Antibody Fv design against a bacterial DUF1844 domain-containing protein

An arginine on one helix of this DUF1844 domain-containing protein meets three residues of the starting antibody at once. Around it lie more arginines, a few acidic residues and a hydrophobic patch. All structures here are computed, and every reported effect on binding comes from calculation rather than experiment.

Target: MNRPLDLRDLVALLVTQALVALGELPDPRSNQQQMDLDAARLAIDLLDVLEQRTRAARSDEEERILLGSLAELRLAYVRVRDAASSAPQPSEGMRG

Starting Fv: VH: EVQLQQSGGELAKPGASVKMSCKSSGYDFTMRIIHWAKQAAGAGLEWIGYIMIEFGSTAYNAAFKGKATLAADKSSSTAYMAAAALTSEDSAVYYCARQYSSAPDYWGQGTTLTVSS VL: DVLMTQAPLTLPVSLGDQASISCRSSQADKKGKPIKYLEWYLQKPGQSPALLIYKISNRASGVPDRFSGSGSGTDFTLKISRVEAEDLGVYYCFQSQEVPYTFGGGTKLEIK

Predicted starting complex, target first:
Amino acid sequence: MNRPLDLRDLVALLVTQALVALGELPDPRSNQQQMDLDAARLAIDLLDVLEQRTRAARSDEEERILLGSLAELRLAYVRVRDAASSAPQPSEGMRG
Amino acid sequence: EVQLQQSGGELAKPGASVKMSCKSSGYDFTMRIIHWAKQAAGAGLEWIGYIMIEFGSTAYNAAFKGKATLAADKSSSTAYMAAAALTSEDSAVYYCARQYSSAPDYWGQGTTLTVSS
Amino acid sequence: DVLMTQAPLTLPVSLGDQASISCRSSQADKKGKPIKYLEWYLQKPGQSPALLIYKISNRASGVPDRFSGSGSGTDFTLKISRVEAEDLGVYYCFQSQEVPYTFGGGTKLEIK
């Protein structure tokens, strides 16, 4: 039974806030999905601050989760932002 | 017109290093992700890694960690891949590809690297 | 790692045939979520890969509607309803859900 909260719980909170803001996860309290890119970016930037401030004092598991989450969220952010900002543009069509 | 123009083919000796480039045009380079992939002769495609230009962050296939280094220059809209400690196993065509939205969509023409045995 | 297995390795067809190419992932992502970022590429001889399908079933711009992608979970399929000569080459599936991103081994579509 893990009663004390630790770094992983803070990371999970921010990850969830980012995913909800990206529309990748419904808000479990409201069941609404609504994209808010500014809120997503804020959560990601807070995770970045957390990463910078904890470098000297994390377990290997905490480091893996934090760095992995940050990488995944940045990618998800770019995917959602790009999809939301595209009206179809003649010069950026998908092709090979 | 979106284009990724890769640098010319390279001949290298074992143990050398190489740096190849991928110059982008026709889109906002700073807002995108650039992927790199390897294709050895007669073989399939293997993902090397990506660089997210906006964040300056990278991800690597563990098989290429320590071998490949990804970088970018925003002012010239150019992505780079350096490969170190070359062996004949590194001989391949190397591609860069832009990701817009969910998937890599535009690919460079490839850079052929030949490492003498 | 999520490994992508394609079948068949070589697919001989006559022009006008339907073709079906299978791609199977070794697992869902690390969090148990289904694969959503699954792409199909065609590499024609001497060319770079060209995007056909993204997010399992969405055709890229300019891709004819004879190409369709489907699947869920770990099993994915590319179908070509009537093969034309310009469709010949090697087809790769690609998952971009979980690092390292991985290609399938390729399926060579050729005239029998």

Numbering runs sequentially along each chain. The arginine is target R81, and its neighbors are heavy-chain M31, R32 and E54. Each variant is built on and compared with the working design, the best so far.

Variant 1. With heavy-chain F55Y/Y100F, predicted affinity falls. F55 lies against target R41, R74 and Y77, whereas tyrosine keeps only R74. At position 100, removing the hydroxyl removes a hydrogen bond to target S86, although the ring still touches D82. Either loss could be responsible.

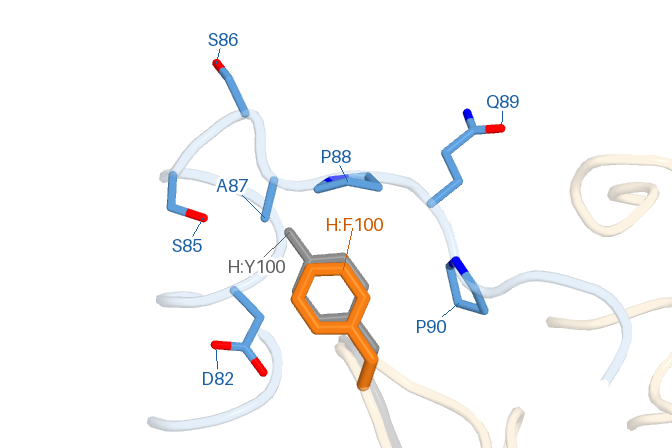
Heavy-chain Y100F near target D82, S86 and P90, with the old side chain gray, the new one orange and the target's residues blue. Here and below, any dashes link polar atoms that lie close in one sampled model; a bond that most other predictions lack is treated as absent in the text.

Variant 2. Heavy-chain Y100H/S101V comes out ahead in the prediction and becomes the working design. Histidine keeps contact with target D82 and S86 and hydrogen-bonds to the S86 backbone, while valine retains the backbone hydrogen bond to D82. Both now reach target P88. That added packing may outweigh a lost backbone bond from heavy-chain S102 to target R79.

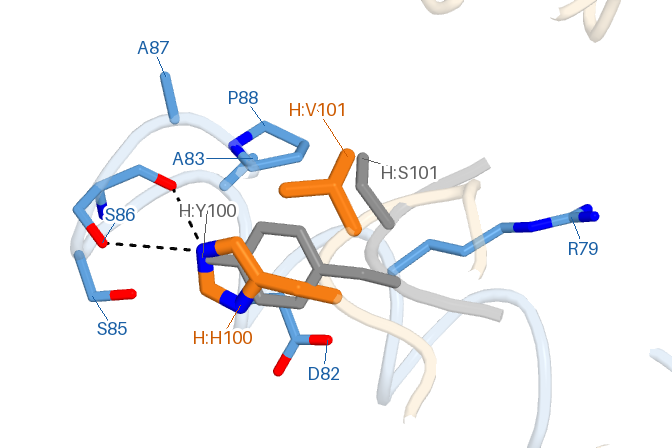
Heavy-chain Y100H/S101V beside target D82, S86 and P88.

Variant 3. Heavy-chain R32K raises predicted affinity and is carried forward. Arginine and lysine both form a salt bridge with target D82, so the contacts do not explain the gain.

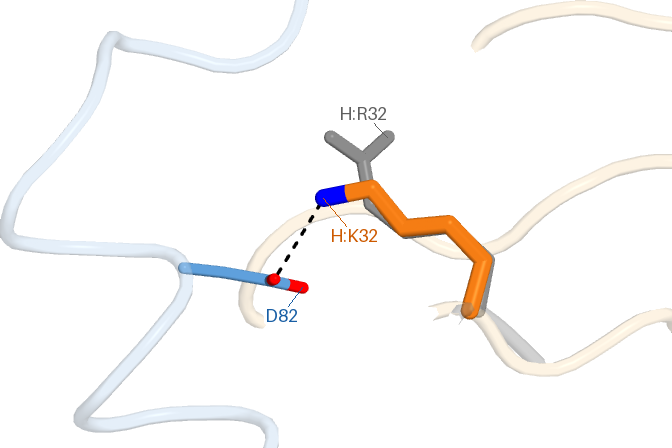
Heavy-chain R32K with target D82.

Variant 4. Heavy-chain I33W with light-chain Y37E falls far behind in the prediction, with no reliable binding geometry. In the working design, I33 rests on target V78 and Y37 on target R79. Tryptophan may be too bulky here, and glutamate gives up aromatic packing despite its complementary charge.

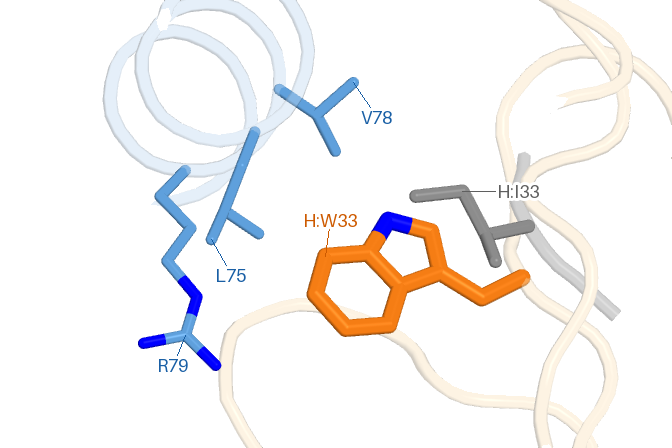
Heavy-chain I33W near target L75, V78 and R79.

Variant 5. Heavy-chain I33V leaves predicted affinity about level and is not kept. The shorter valine only grazes target L75 and V78, which suggests that isoleucine's closer contact with V78 contributes little.

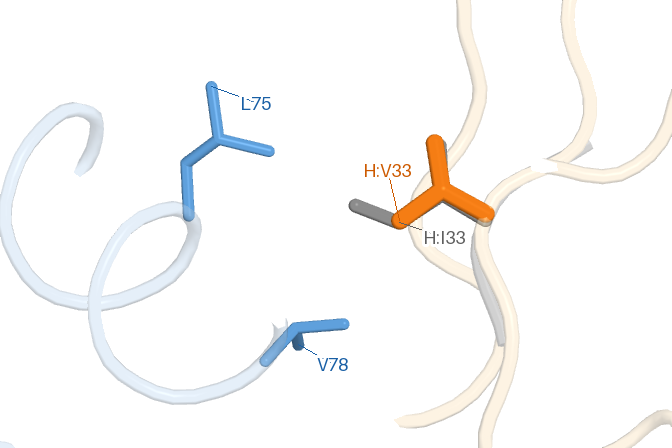
Heavy-chain I33V beside target L75 and V78.

Variant 6. For heavy-chain E54S/F55M/V101D, predicted affinity drops steeply. The Fv sits differently, with S54 and M55 against target D45 and, for methionine, L46. The salt bridges from E54 to target R41 and R81 are gone, as is the contact of position 101 with target D82. An aspartate there would face a like charge, which may also disfavor the old placement.

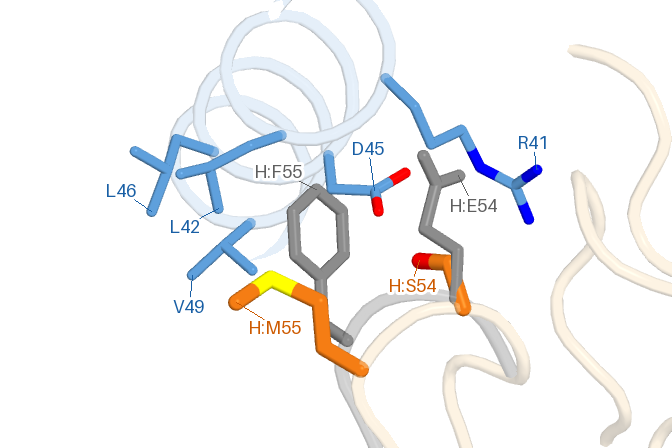
Heavy-chain E54S/F55M near target D45 and L46, with the old binder overlaid on the new pose.

Variant 7. Heavy-chain M52Y/S57D with light-chain Y101I comes out behind in the prediction. Y52 trades methionine's packing on target R74 and L75 for V78 and a hydrogen bond to R81. D57 gains a salt bridge to target R74 but sits near target D48, and light-chain position 101 stays marginal. Heavy-chain E54 loses target R41, and F55 loses R74 and Y77, so the new contacts seem to displace more useful ones.

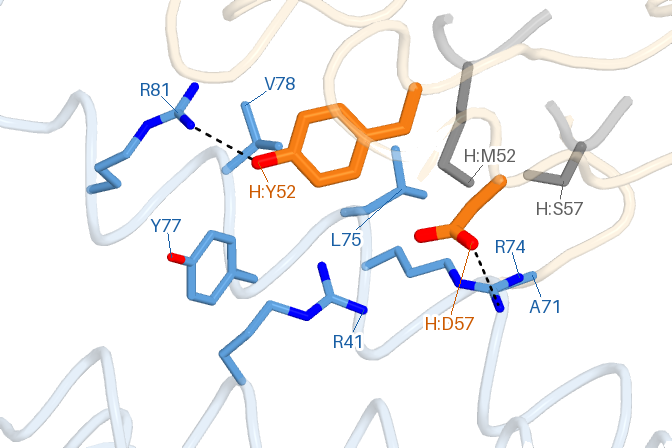
Heavy-chain M52Y/S57D among target R74, L75, V78 and R81.

Variant 8. Predicted affinity falls sharply with heavy-chain E54K/S102T and light-chain A60S, and the Fv cannot be placed with confidence. S102 only brushes target R79 in the working design, and A60 touches target Q89. The likeliest cause is the charge reversal at 54, which would put lysine between target R41 and R81.

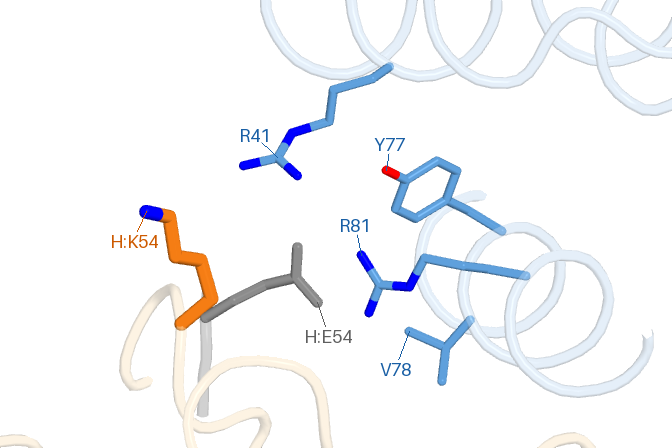
Heavy-chain E54K overlaid on the working design's pose, near target R41 and R81.

Variant 9. Heavy-chain M31L/D105E with light-chain Y54I ends far behind in the prediction and yields no dependable complex. M31 normally lies on target R81, D105 runs along target P88, Q89 and S91, and light-chain Y54 touches P88. Two replacements thus alter contacts with the segment beyond the helix, but the blame cannot be assigned.

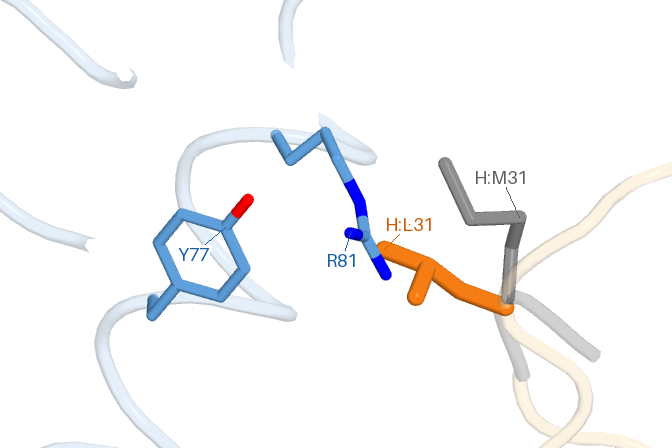
Heavy-chain M31L overlaid on the working design's pose, near target Y77 and R81.

Variant 10. Heavy-chain I33L/Y106P brings a large fall in predicted affinity. Leucine still packs against target V78, but proline loses tyrosine's packing and hydrogen bond with target Q89. The Fv shifts, and heavy-chain H100 loses contacts with target D82, S86 and P88. Proline may distort the base of CDR-H3.

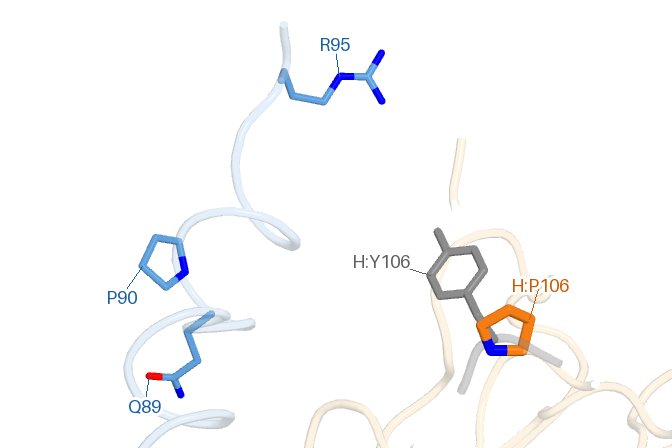
Heavy-chain Y106P near target Q89, P90 and R95.

Variant 11. Heavy-chain M31Q/H100Y is about even in the prediction and is not adopted. Glutamine reproduces methionine's packing and backbone hydrogen bond with target R81. Tyrosine spreads further than histidine, adding target S85 and A87 to D82, S86 and P88, without a net gain.

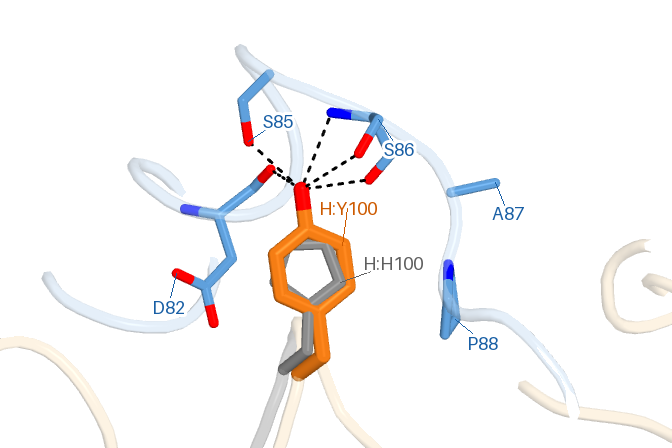
Heavy-chain H100Y beside target D82 and S85 through P88.

Variant 12. With heavy-chain H100Y alone, predicted affinity falls a long way. The Fv binds in a different pose, and tyrosine holds none of histidine's contacts with target D82, S86 or P88. Since tyrosine fits in the starting design and in variant 11, a simple clash is unlikely. Its effect seems to depend on context, and the contacts do not show why.

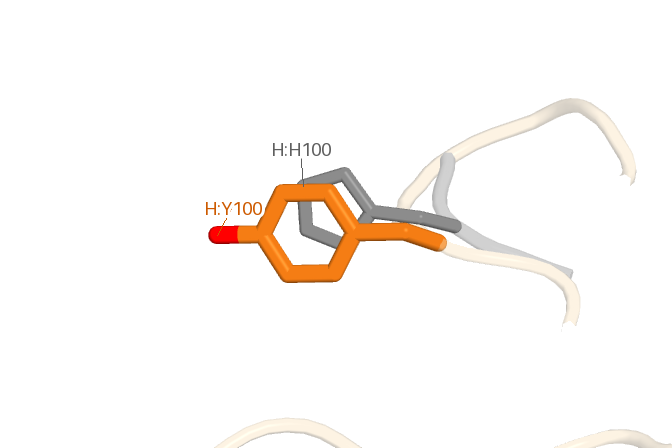
Heavy-chain H100Y with the old binder overlaid on the new pose and no target residue close enough to draw.

Variant 13. Heavy-chain D105N comes out far behind in the prediction. Aspartate touches target P88 and Q89 and hydrogen-bonds to the backbone at Q89 and S91, but asparagine makes no lasting contact. As the Fv shifts, heavy-chain K32 and H100 lose their hold on target D82. The carboxylate may help set the shape of CDR-H3.

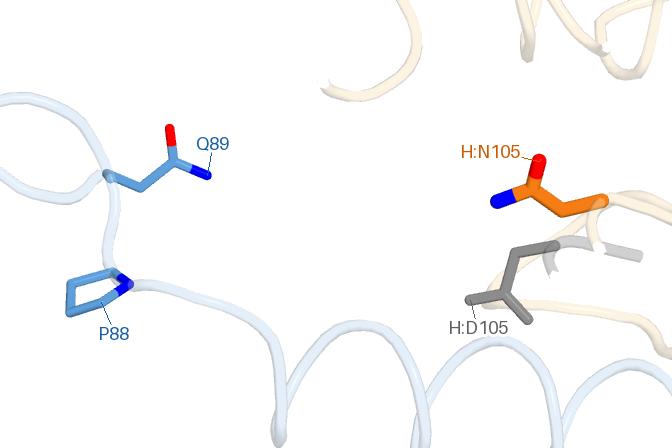
Heavy-chain D105N near target P88 and Q89.

Variant 14. Predicted affinity rises with heavy-chain M31K/I33V/P104L, which becomes the working design. K31 keeps the packing and backbone hydrogen bond with target R81 despite their like charges. V33 again only grazes the target, and position 104 has no steady contact before or after. Elsewhere, light-chain K36 gains a salt bridge to target E24 and light-chain S96 a hydrogen bond to target R79, while heavy-chain D105 loses its bond to target Q89. I33V was neutral alone, so the other replacements may act indirectly by adjusting the fit.

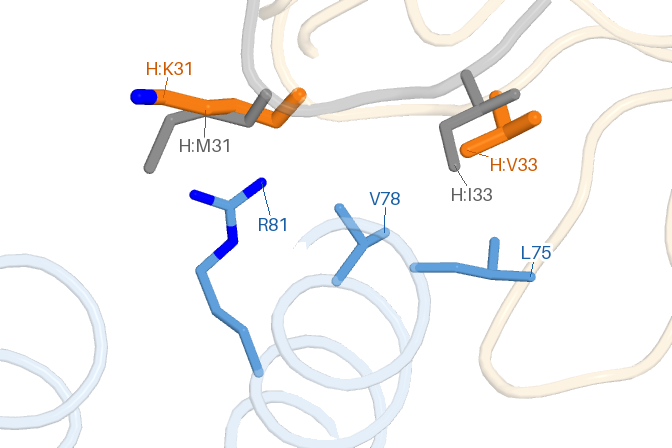
Heavy-chain M31K/I33V near target L75, V78 and R81.

Variant 15. Heavy-chain E54I/F55H/S102M lowers predicted affinity greatly, leaving no trustworthy pose. Isoleucine cannot form salt bridges with target R41 and R81, and histidine is a smaller, more polar ring for the R41, R74 and Y77 surface. These changes plausibly matter more than replacing S102, which has little contact with the target.

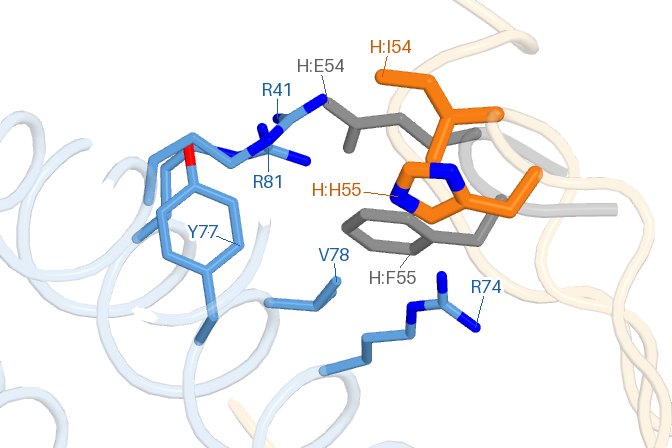
Heavy-chain E54I/F55H overlaid on the working design's pose, among target R41, R74, Y77 and R81.

Variant 16. Predicted affinity falls with heavy-chain E54Q. Glutamine, similar in size but neutral, offers one hydrogen bond to target R81 in place of salt bridges to R41 and R81. Heavy-chain F55 also loses touch with R41. This single replacement points to the value of the negative charge.

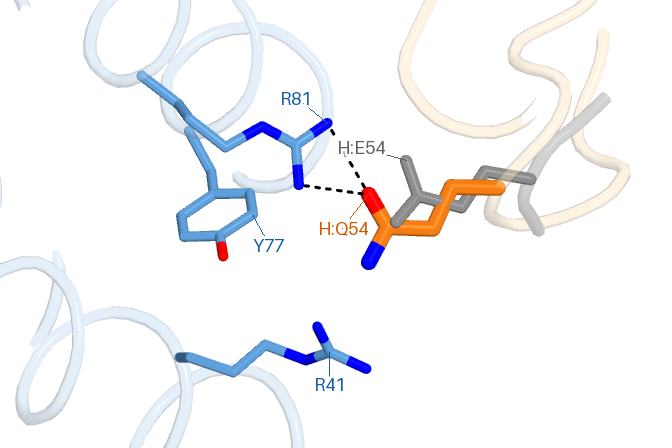
Heavy-chain E54Q with target R41, Y77 and R81.

Variant 17. Heavy-chain F55Y with light-chain Y101S comes out behind in the prediction. As in variant 1, Y55 keeps target R74 but loses R41 and Y77, suggesting that the hydroxyl fits poorly. Serine also gives up light-chain Y101's slight contact with target L75 and R79.

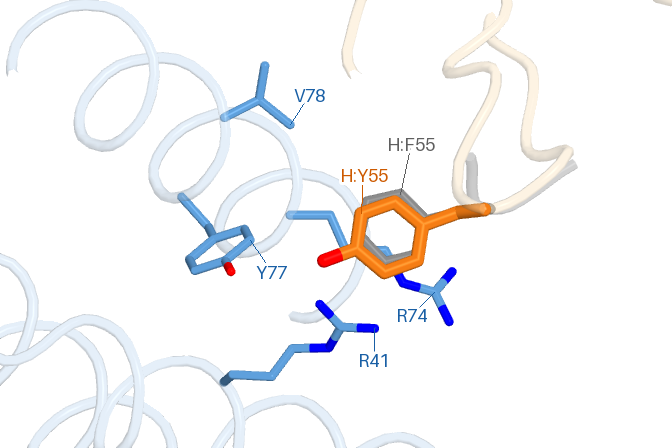
Heavy-chain F55Y near target R41, R74 and Y77.

Variant 18. Heavy-chain F55M reduces predicted affinity. Methionine touches the same target R41, R74 and Y77, and heavy-chain M52 gains target V78, but light-chain K36 loses its salt bridge to target E24. A flat aromatic ring may suit these arginines and the tyrosine better than a flexible chain.

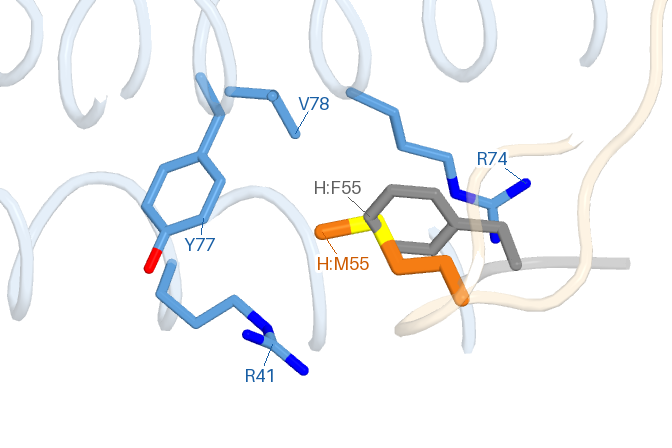
Heavy-chain F55M among target R41, R74 and Y77.

The best design is variant 14, carrying heavy-chain M31K/R32K/I33V/Y100H/S101V/P104L and the original light chain. It is far ahead of the start in predicted affinity, with a confidently modelled interface.

Final Fv: VH: EVQLQQSGGELAKPGASVKMSCKSSGYDFTKKVIHWAKQAAGAGLEWIGYIMIEFGSTAYNAAFKGKATLAADKSSSTAYMAAAALTSEDSAVYYCARQHVSALDYWGQGTTLTVSS VL: DVLMTQAPLTLPVSLGDQASISCRSSQADKKGKPIKYLEWYLQKPGQSPALLIYKISNRASGVPDRFSGSGSGTDFTLKISRVEAEDLGVYYCFQSQEVPYTFGGGTKLEIK

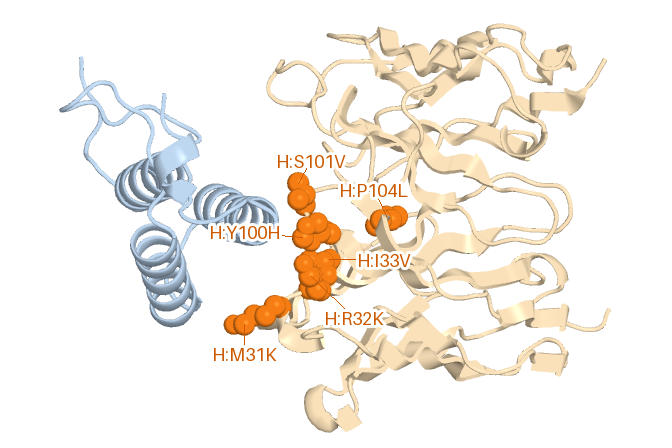
The whole final complex, with the target pale blue, the binder pale orange and side chains that differ from the start as orange spheres.

For this target, the predictions favor an acid at heavy-chain 54 to bridge target R41 and R81, and phenylalanine at 55 against R41, R74 and Y77. Heavy-chain M52 covers target R74 and L75. Around target D82, they favor heavy-chain K32 for the salt bridge and the H100/V101 pair for packing and hydrogen bonds to D82 and S86. Heavy-chain 31 meets target R81 partly through its backbone and accepts methionine, glutamine or lysine, while isoleucine or valine suits 33. Light-chain K31 and K36 pair with target E72 and E24, and light-chain Y37 and S96 hold R79, though none is tested alone.

The predictions argue against removing the charge at heavy-chain 54 or 105, putting tyrosine or methionine at 55, or restoring tyrosine alone at 100. Heavy-chain W33, D101 and P106 also warrant caution, although each appears only alongside other replacements.